The target is a DUF7660 domain-containing protein from Pseudomonadota.

Target sequence: MNLEEKAEAISTREDLASFVDELKNDLIQNPGDWENPDLERFLDAISAWTFSMENLYKNLGRETPVQPSWKAFAEILLAAKVYE

Starting binder, a nanobody numbered sequentially along its chain: DVQLVESGGGLVQPGGSLRLSCAASGFTSRLGSMGWFRQAPGKEREFIGAIYWIIRETYYAISERGRFTISRDNSKNTLYLQMNSLRPEDTAVYYCAARRNTGDFSLDPSSMDYWGQGTLVTVSS

Structure prediction before any mutation:
């Protein structure tokens, strides 16, 4: 499964831990795919995405934000990889 | 850079179905969304629907709800538009478009970073 499919399947704390390890491996194996490959840029992207994500759900005509969950946290991390 | 090529257009009778494809190539790993637009003669380009990659959610223009379905290849290199119950009013050039993952998540045509050249769909008896 690709990273997006794995993030979607997360339901437990252990699923999140496994996902984060795979995200780390993706950085190691595919650094060119990362917009935000260093810690400072990655943390910036986490913050920026988290503030901006309500606009995404507004475009979808859906409520923002979702309840805190392991899956939601994984989606933020995955978005931060590429968010500009 | 990213290149988009549409295919699958053609002539179809009213009530028929057609499946369009959009093949993406180049540096596709940073795309945030891909979608379909159409332009009928003498009209502005209008939004049909799009998929946001990260959250895997599909959004459709209200006017196309129920007849059109957007899907993608698991590789994320190909986007599909399945069109059912076609009407003469659906006659248009259909365009694939894509956007990098950016802050406002707009799906306006002016916000798209990449466009295909289009594929013509004609719905006629």
């Amino acid at each position: 499964m690709n990273l997006e499919e794995k993030a979607e399947a997360i339901s437990t704390r252990e699923d999140l831990a496994s996902f984060v390890d795979e995200l780390k491996n993706d950085l190691i194996q595919n650094p060119g795919d990362w917009e935000n490959p260093d810690l400072e840029r990655f943390l910036d992207a986490i913050s920026a995405w988290t503030f901006s994500m309500e606009n995404l759900y507004k475009n979808l005509g859906r409520e923002t934000p979702v309840q805190p969950s392991w899956k939601a946290f994984a989606e933020i991390l995955l978005a931060a990889k590429v968010y500009e | 850079d990213v290149q988009l090529v549409e295919s699958g257009g053609g002539l179809v009778q009213p009530g028929g179905s057609l499946r369009l494809s959009c093949a993406a190539s180049g540096f596709t790993s940073r795309l945030g969304s891909m979608g379909w637009f159409r332009q009928a003669p003498g009209k502005e380009r209008e939004f049909i629907g799009a998929i946001y990659w990260i959250i895997r959610e599909t959004y459709y223009a209200i006017s196309e709800r129920g007849r059109f379905t957007i899907s993608r290849d698991n590789s994320k290199n190909t986007l599909y538009l399945q069109m059912n119950s076609l009407r003469p009013e659906d006659t248009a050039v259909y365009y694939c478009a894509a956007r990098r993952n950016t802050g406002d998540f707009s799906l306006d045509p002016s916000s798209m970073d990449y466009w295909g050249q289009g594929t013509l769909v004609t719905v006629s008896s």

Every structure and outcome here is a computed prediction, not a laboratory measurement.

## Step 1: R30G/F105L

The binder receives R30G/F105L, in CDR1 and CDR3, and the predicted outcome is essentially no change in binding. Glycine gives up R30's salt bridge to target E35 and its hydrogen bonds to the backbone of G32 and W34. Leucine still reaches target W49 and L56, but loses the ring's contacts with S52, N55 and Y83. Small gains nearby, such as binder D104 settling against target N55, may compensate, though they hardly explain such tolerance. The starting design stays.

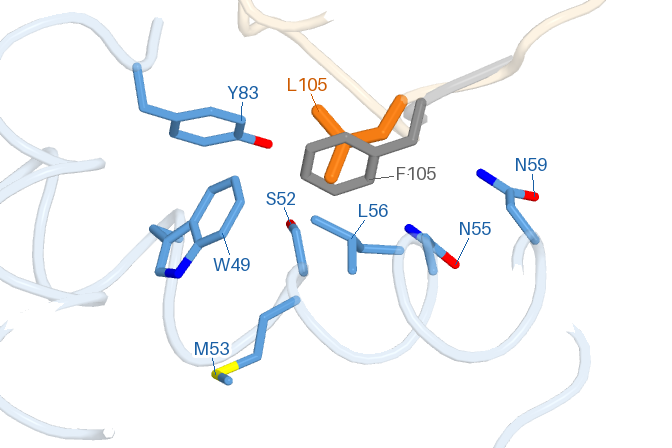
F105L near target W49, L56 and Y83, with the old side chain gray, the new one orange and target residues blue. Each close-up shows one of several predicted models, with close polar atoms joined by dashes; some don't hold up in repeat predictions, and the text doesn't count them.

## Step 2: R30T/R100Y

With R30T/R100Y, predicted affinity falls, and the pair is dropped. In the starting binder, R30 pairs with target E35, while R100 in CDR3 lies against target E84. The variant cannot be placed reliably, so its contacts are unknown. Since glycine at 30 was tolerated, the trouble may be the tyrosine, or the loss of both positive charges beside an acidic surface.

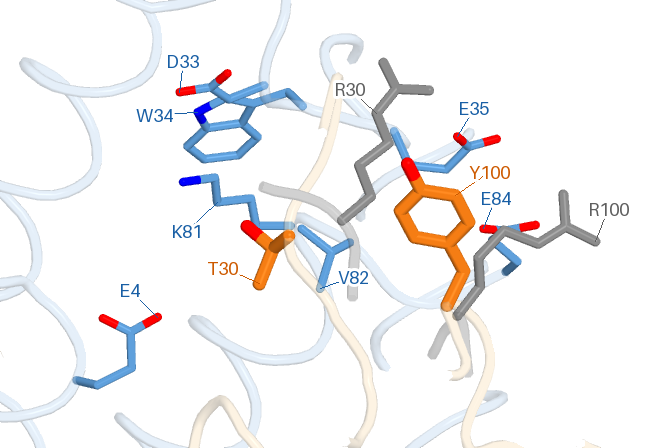
R30T/R100Y laid onto the earlier design's pose, near target D33, E35 and E84.

## Step 3: G103P/S106E

Carrying G103P/S106E in CDR3, the binder is predicted to bind less well than the best design so far. Its G103 makes a backbone hydrogen bond to target Y83, while S106 only grazes target N59. No dependable pose emerges for the variant. Proline is the likelier culprit, since it lacks an amide hydrogen and restricts the backbone, but the glutamate cannot be cleared.

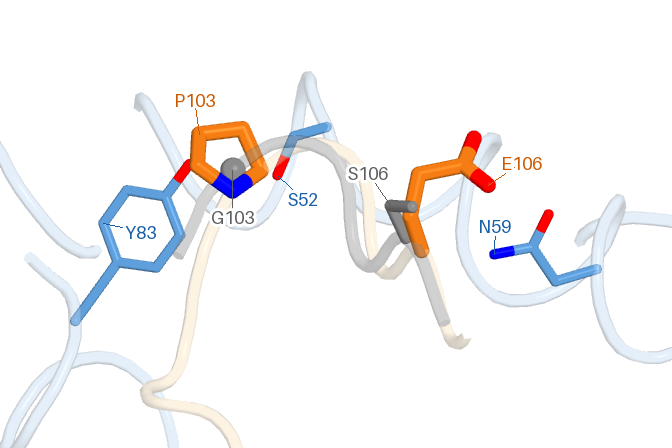
G103P/S106E beside target S52, N59 and Y83.

## Step 4: S29F/F105Y

Given S29F/F105Y, modelled binding drops. Binder S29 in CDR1 hydrogen-bonds to target D33, and F105 sits among target W49, S52, N55, L56 and Y83. Both mutations add bulk where the surfaces already meet, so crowding is plausible, although the variant's placement is too uncertain to show it. Neither is kept.

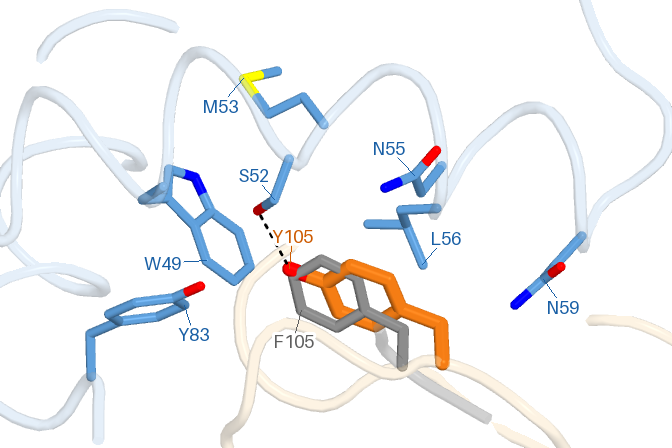
F105Y among target W49, S52, L56 and Y83.

## Step 5: I54N/R56Y

CDR2 takes I54N/R56Y, and the result is a decline in predicted binding. Binder I54 normally rests on target L78 and A79, and R56 on target E8. There is no trustworthy new pose, but a polar amide probably suits that hydrophobic patch poorly, and tyrosine removes a positive charge beside a glutamate. The starting design remains the best so far.

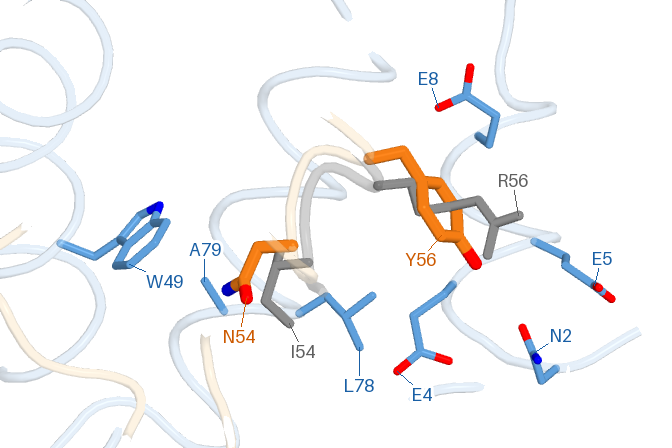
I54N/R56Y with target E8, W49, L78 and A79.

## Step 6: S29A/N101A

With S29A/N101A, predicted affinity rises. Binder A29 still touches target D33, though the serine's hydrogen bond is gone. In CDR3, A101 loses contact with target Y83 but keeps V82 and the backbone-to-backbone hydrogen bond with E84. Meanwhile binder R30 adds a hydrogen bond to the backbone of target D33 and packing against E35 and V82.

The smaller side chains may let the arginine settle closer, but neither alanine can be credited alone. Both are carried forward.

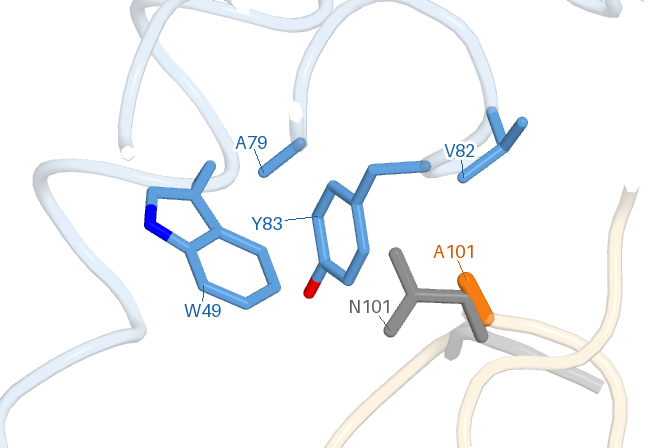
N101A near target W49, A79, V82 and Y83.

## Step 7: G103K/F105Y

Carrying G103K/F105Y, the binder is weaker in the prediction than the best design so far. Its Y105 gains a hydrogen bond to target S52 but loses Y83. Binder K103 leans on that same Y83 without the glycine's backbone hydrogen bond, and A101 loses its backbone pairing with target E84. The new hydroxyl bond apparently cannot make up for a loosened CDR3 backbone, and both mutations are discarded.

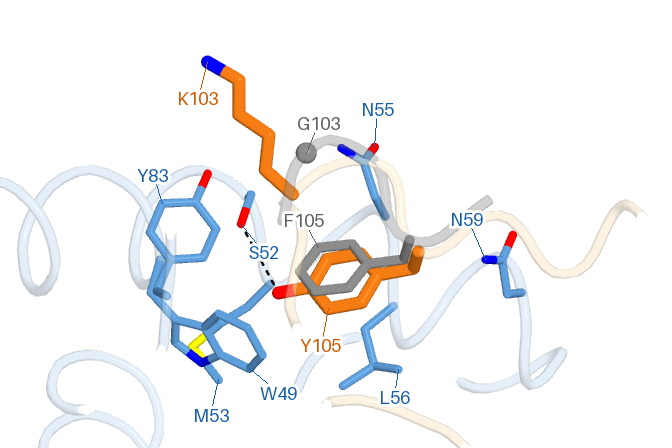
G103K/F105Y with target W49, S52, N59 and Y83.

## Step 8: R30E/A101F

Given R30E/A101F, computed binding drops. Binder F101 spreads over target W49, A79, V82 and Y83, which looks attractive, but G103 loses its hydrogen bond to Y83. At binder position 30, the salt bridge and hydrogen bonds give way to a carboxylate close to target E35 and E84. Repulsion probably outweighs the extra packing, although the large ring may also disturb CDR3. The pair is not kept.

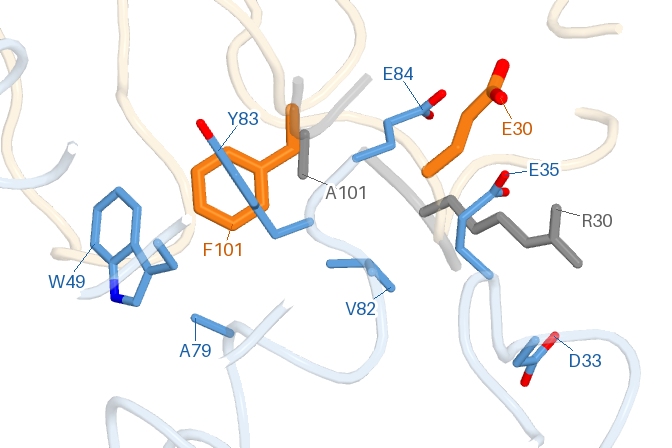
R30E/A101F near target E35, W49, V82, Y83 and E84.

## Step 9: R30E/E57A

The binder receives R30E/E57A, and the predicted outcome is a large decline. The mutations remove the partners of target E35 and R62, which form salt bridges with CDR1 and CDR2 respectively. Binder E57 also ordinarily lies against target L60. The variant has no reliable pose. Reversing a charge in one loop while removing one in another may be more than the interface can absorb.

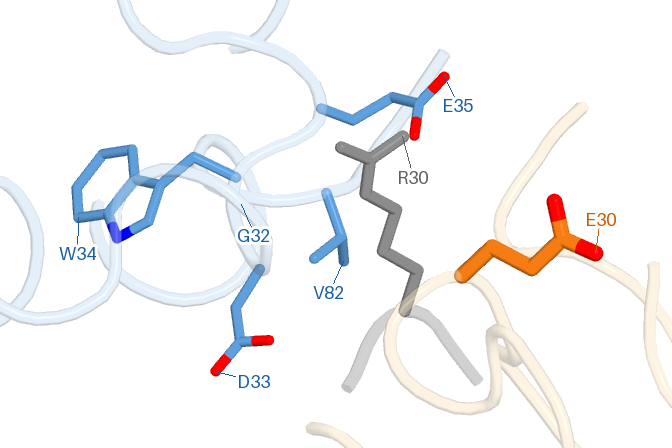
R30E beside target G32, D33, W34 and E35.

## Step 10: E57Y/T58L

With E57Y/T58L in CDR2, expected affinity falls. The new tyrosine finds no lasting contact to replace the glutamate's hold on target R62 and L60, and the leucine, like the threonine before it, only brushes the surface. Binder I54 also shifts from target L78 to W49. The lost salt bridge is the simplest explanation, consistent with step 9. The step 6 design stays.

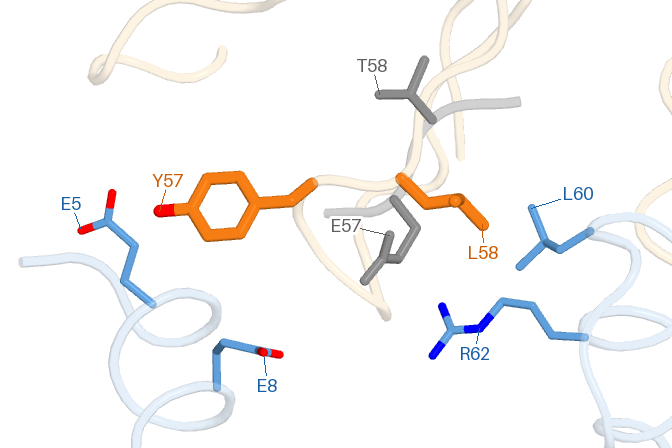
E57Y/T58L near target L60 and R62, with the old binder laid onto the new pose.

## Step 11: F105H/S110D

Carrying F105H/S110D, the binder improves on the best design so far in predicted binding. Its H105 keeps the ring contacts with target W49, S52, L56 and Y83 and the backbone hydrogen bond to N59, and adds a hydrogen bond to S52. Contact with target N55 passes to binder D104. Binder I54 gains target W49, and A101 trades target V82 for Y83.

Histidine seems to suit this partly polar pocket, offering a hydrogen bond from a smaller ring than tyrosine's. Binder D110 has no persistent contact, though an indirect contribution is possible. Both mutations are kept.

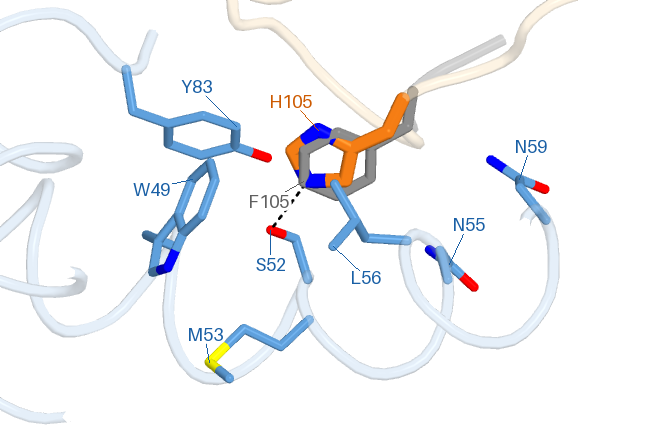
F105H among target W49, S52, L56, N59 and Y83.

## Step 12: R99K/T102S

Given R99K/T102S, modelled binding stays about level. Both are conservative CDR3 changes. Neither arginine nor lysine at 99 engages the target steadily, and serine at 102 lies against target E84 just as threonine does. Binder A101 regains target V82, with no evident benefit. The step 11 design remains the best so far.

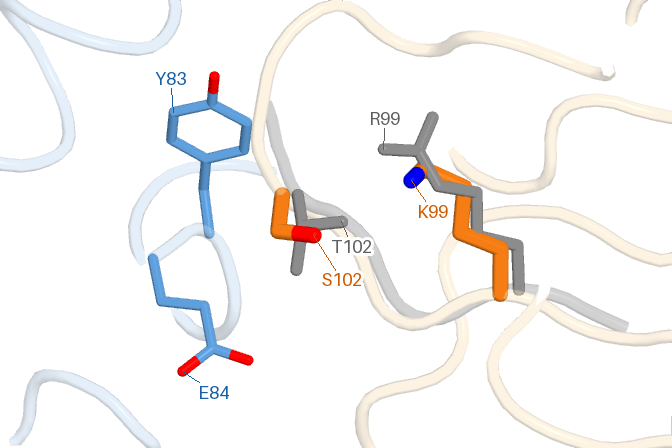
R99K/T102S with target Y83 and E84.

## Step 13: A29S/H105F

A29S/H105F restores two starting residues, and the predicted outcome is a decline. Binder S29 recovers its hydrogen bond to target D33, but neighbouring F27 comes away from target G32 and D33. Binder F105 regains target N55 while losing the hydrogen bond to S52, and I54 leaves target W49. This supports keeping A29 and H105 together, without showing which matters more.

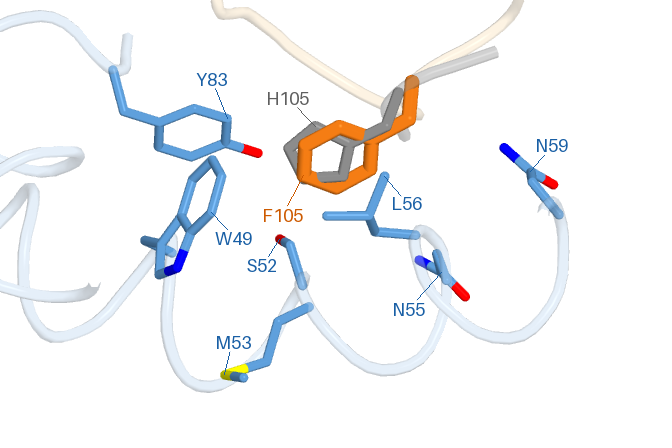
H105F among target W49, S52, N55 and Y83.

## Step 14: W53L/T102S

With W53L/T102S, predicted affinity rises. The mutated residues' own contacts do not explain it: leucine at 53 in CDR2 only skims target E4, as tryptophan did, and S102 stays against target E84. The gains lie next door, where binder I55 reaches target E75 and A101 recovers target V82.

Since T102S brought no benefit alongside R99K, the leucine may be helping CDR2 settle, but it is not tested alone. Both mutations are carried forward.

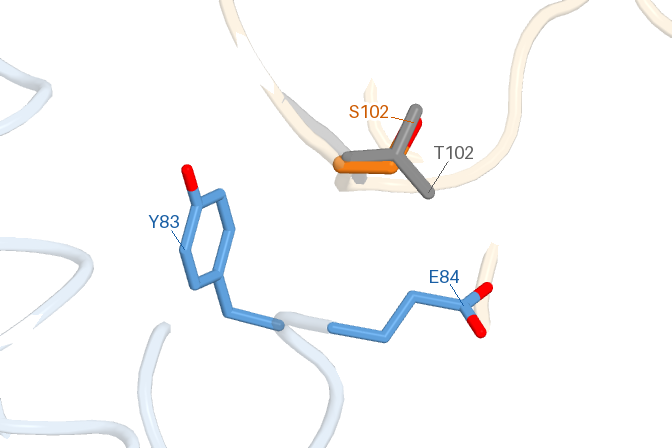
T102S beside target Y83 and E84.

## Step 15: R30D/D104L

Carrying R30D/D104L, the binder is predicted to be far weaker than the best design so far. Aspartate replaces the arginine that grips the target from G32 to E35. Leucine replaces binder D104, which rests on target N55 and hydrogen-bonds through its backbone to N59. The variant cannot be positioned with confidence. Repulsion from target E35 would fit both R30E variants, and a greasy side chain beside the target's asparagines may add to the cost.

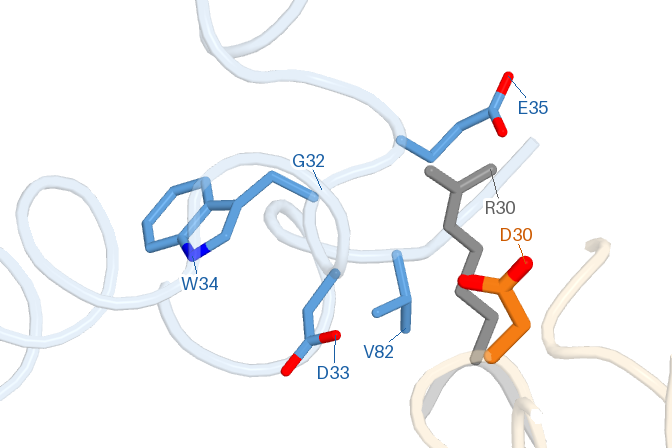
R30D laid onto the earlier design's pose, near target G32, D33, W34 and E35.

## Step 16: G103S/D104S

Given G103S/D104S, computed binding drops sharply. Binder S103 touches target Y83 but lacks the glycine's backbone hydrogen bond, while S104 leaves target N55 and scarcely reaches N59. The losses spread along the loop: binder A101 gives up target Y83 and its backbone pairing with E84, and S102 also lets go of E84. New contacts from binder Y59 and H105 do not compensate. As in step 7, the loop may need a conformation that favors glycine, though D104S could share the blame.

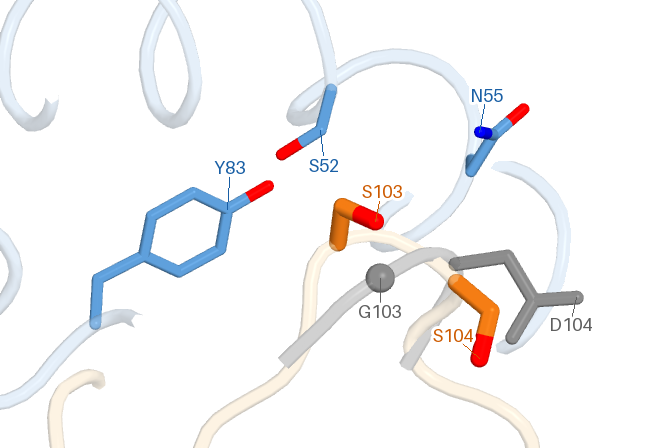
G103S/D104S near target S52, N55 and Y83.

## The design and its target

The best design overall comes from step 14. It carries S29A/W53L/N101A/T102S/F105H/S110D, has a confidently modelled interface, and is predicted to bind far better than the start.

Final sequence: DVQLVESGGGLVQPGGSLRLSCAASGFTARLGSMGWFRQAPGKEREFIGAIYLIIRETYYAISERGRFTISRDNSKNTLYLQMNSLRPEDTAVYYCAARRASGDHSLDPDSMDYWGQGTLVTVSS

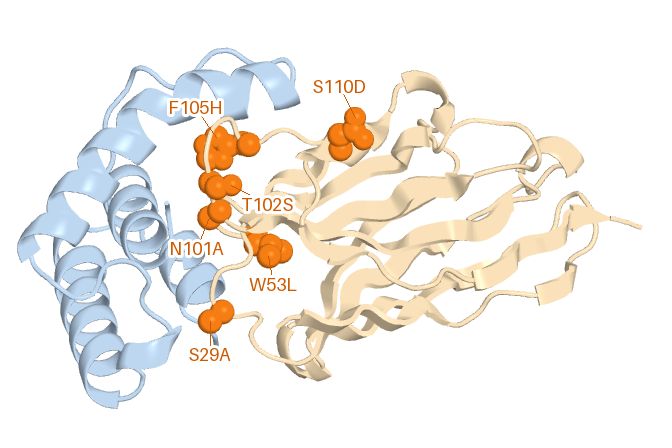
The whole final complex, target pale blue and binder pale orange, with side chains that differ from the start as orange spheres.

Because the mutations come in pairs, preferences at single positions are inferences. In CDR3, the predictions favor alanine at 101 and glycine at 103, with the backbone hydrogen-bonded to target E84 and Y83, and aspartate at 104 beside target N55. At 105 they favor histidine, a compact polar ring that fits among target W49, L56 and Y83 and bonds to S52.

In CDR2, they favor keeping hydrophobic side chains at 54 and 55 against target W49, L56, L78 and A79, and glutamate at 57 opposite target R62. Binder Y52, never varied, covers target L56 and L60 and bonds to N59. In CDR1, they favor alanine at 29 and arginine at 30, which joins binder R100 in facing the acidic patch of target E35 and E84, although glycine at 30 is tolerated in one pairing.

The changes to avoid, on these predictions, are an acidic residue at binder position 30, any replacement of G103 or D104, loss of the charge at 57, a polar residue at 54, and the longer tyrosine ring at 105.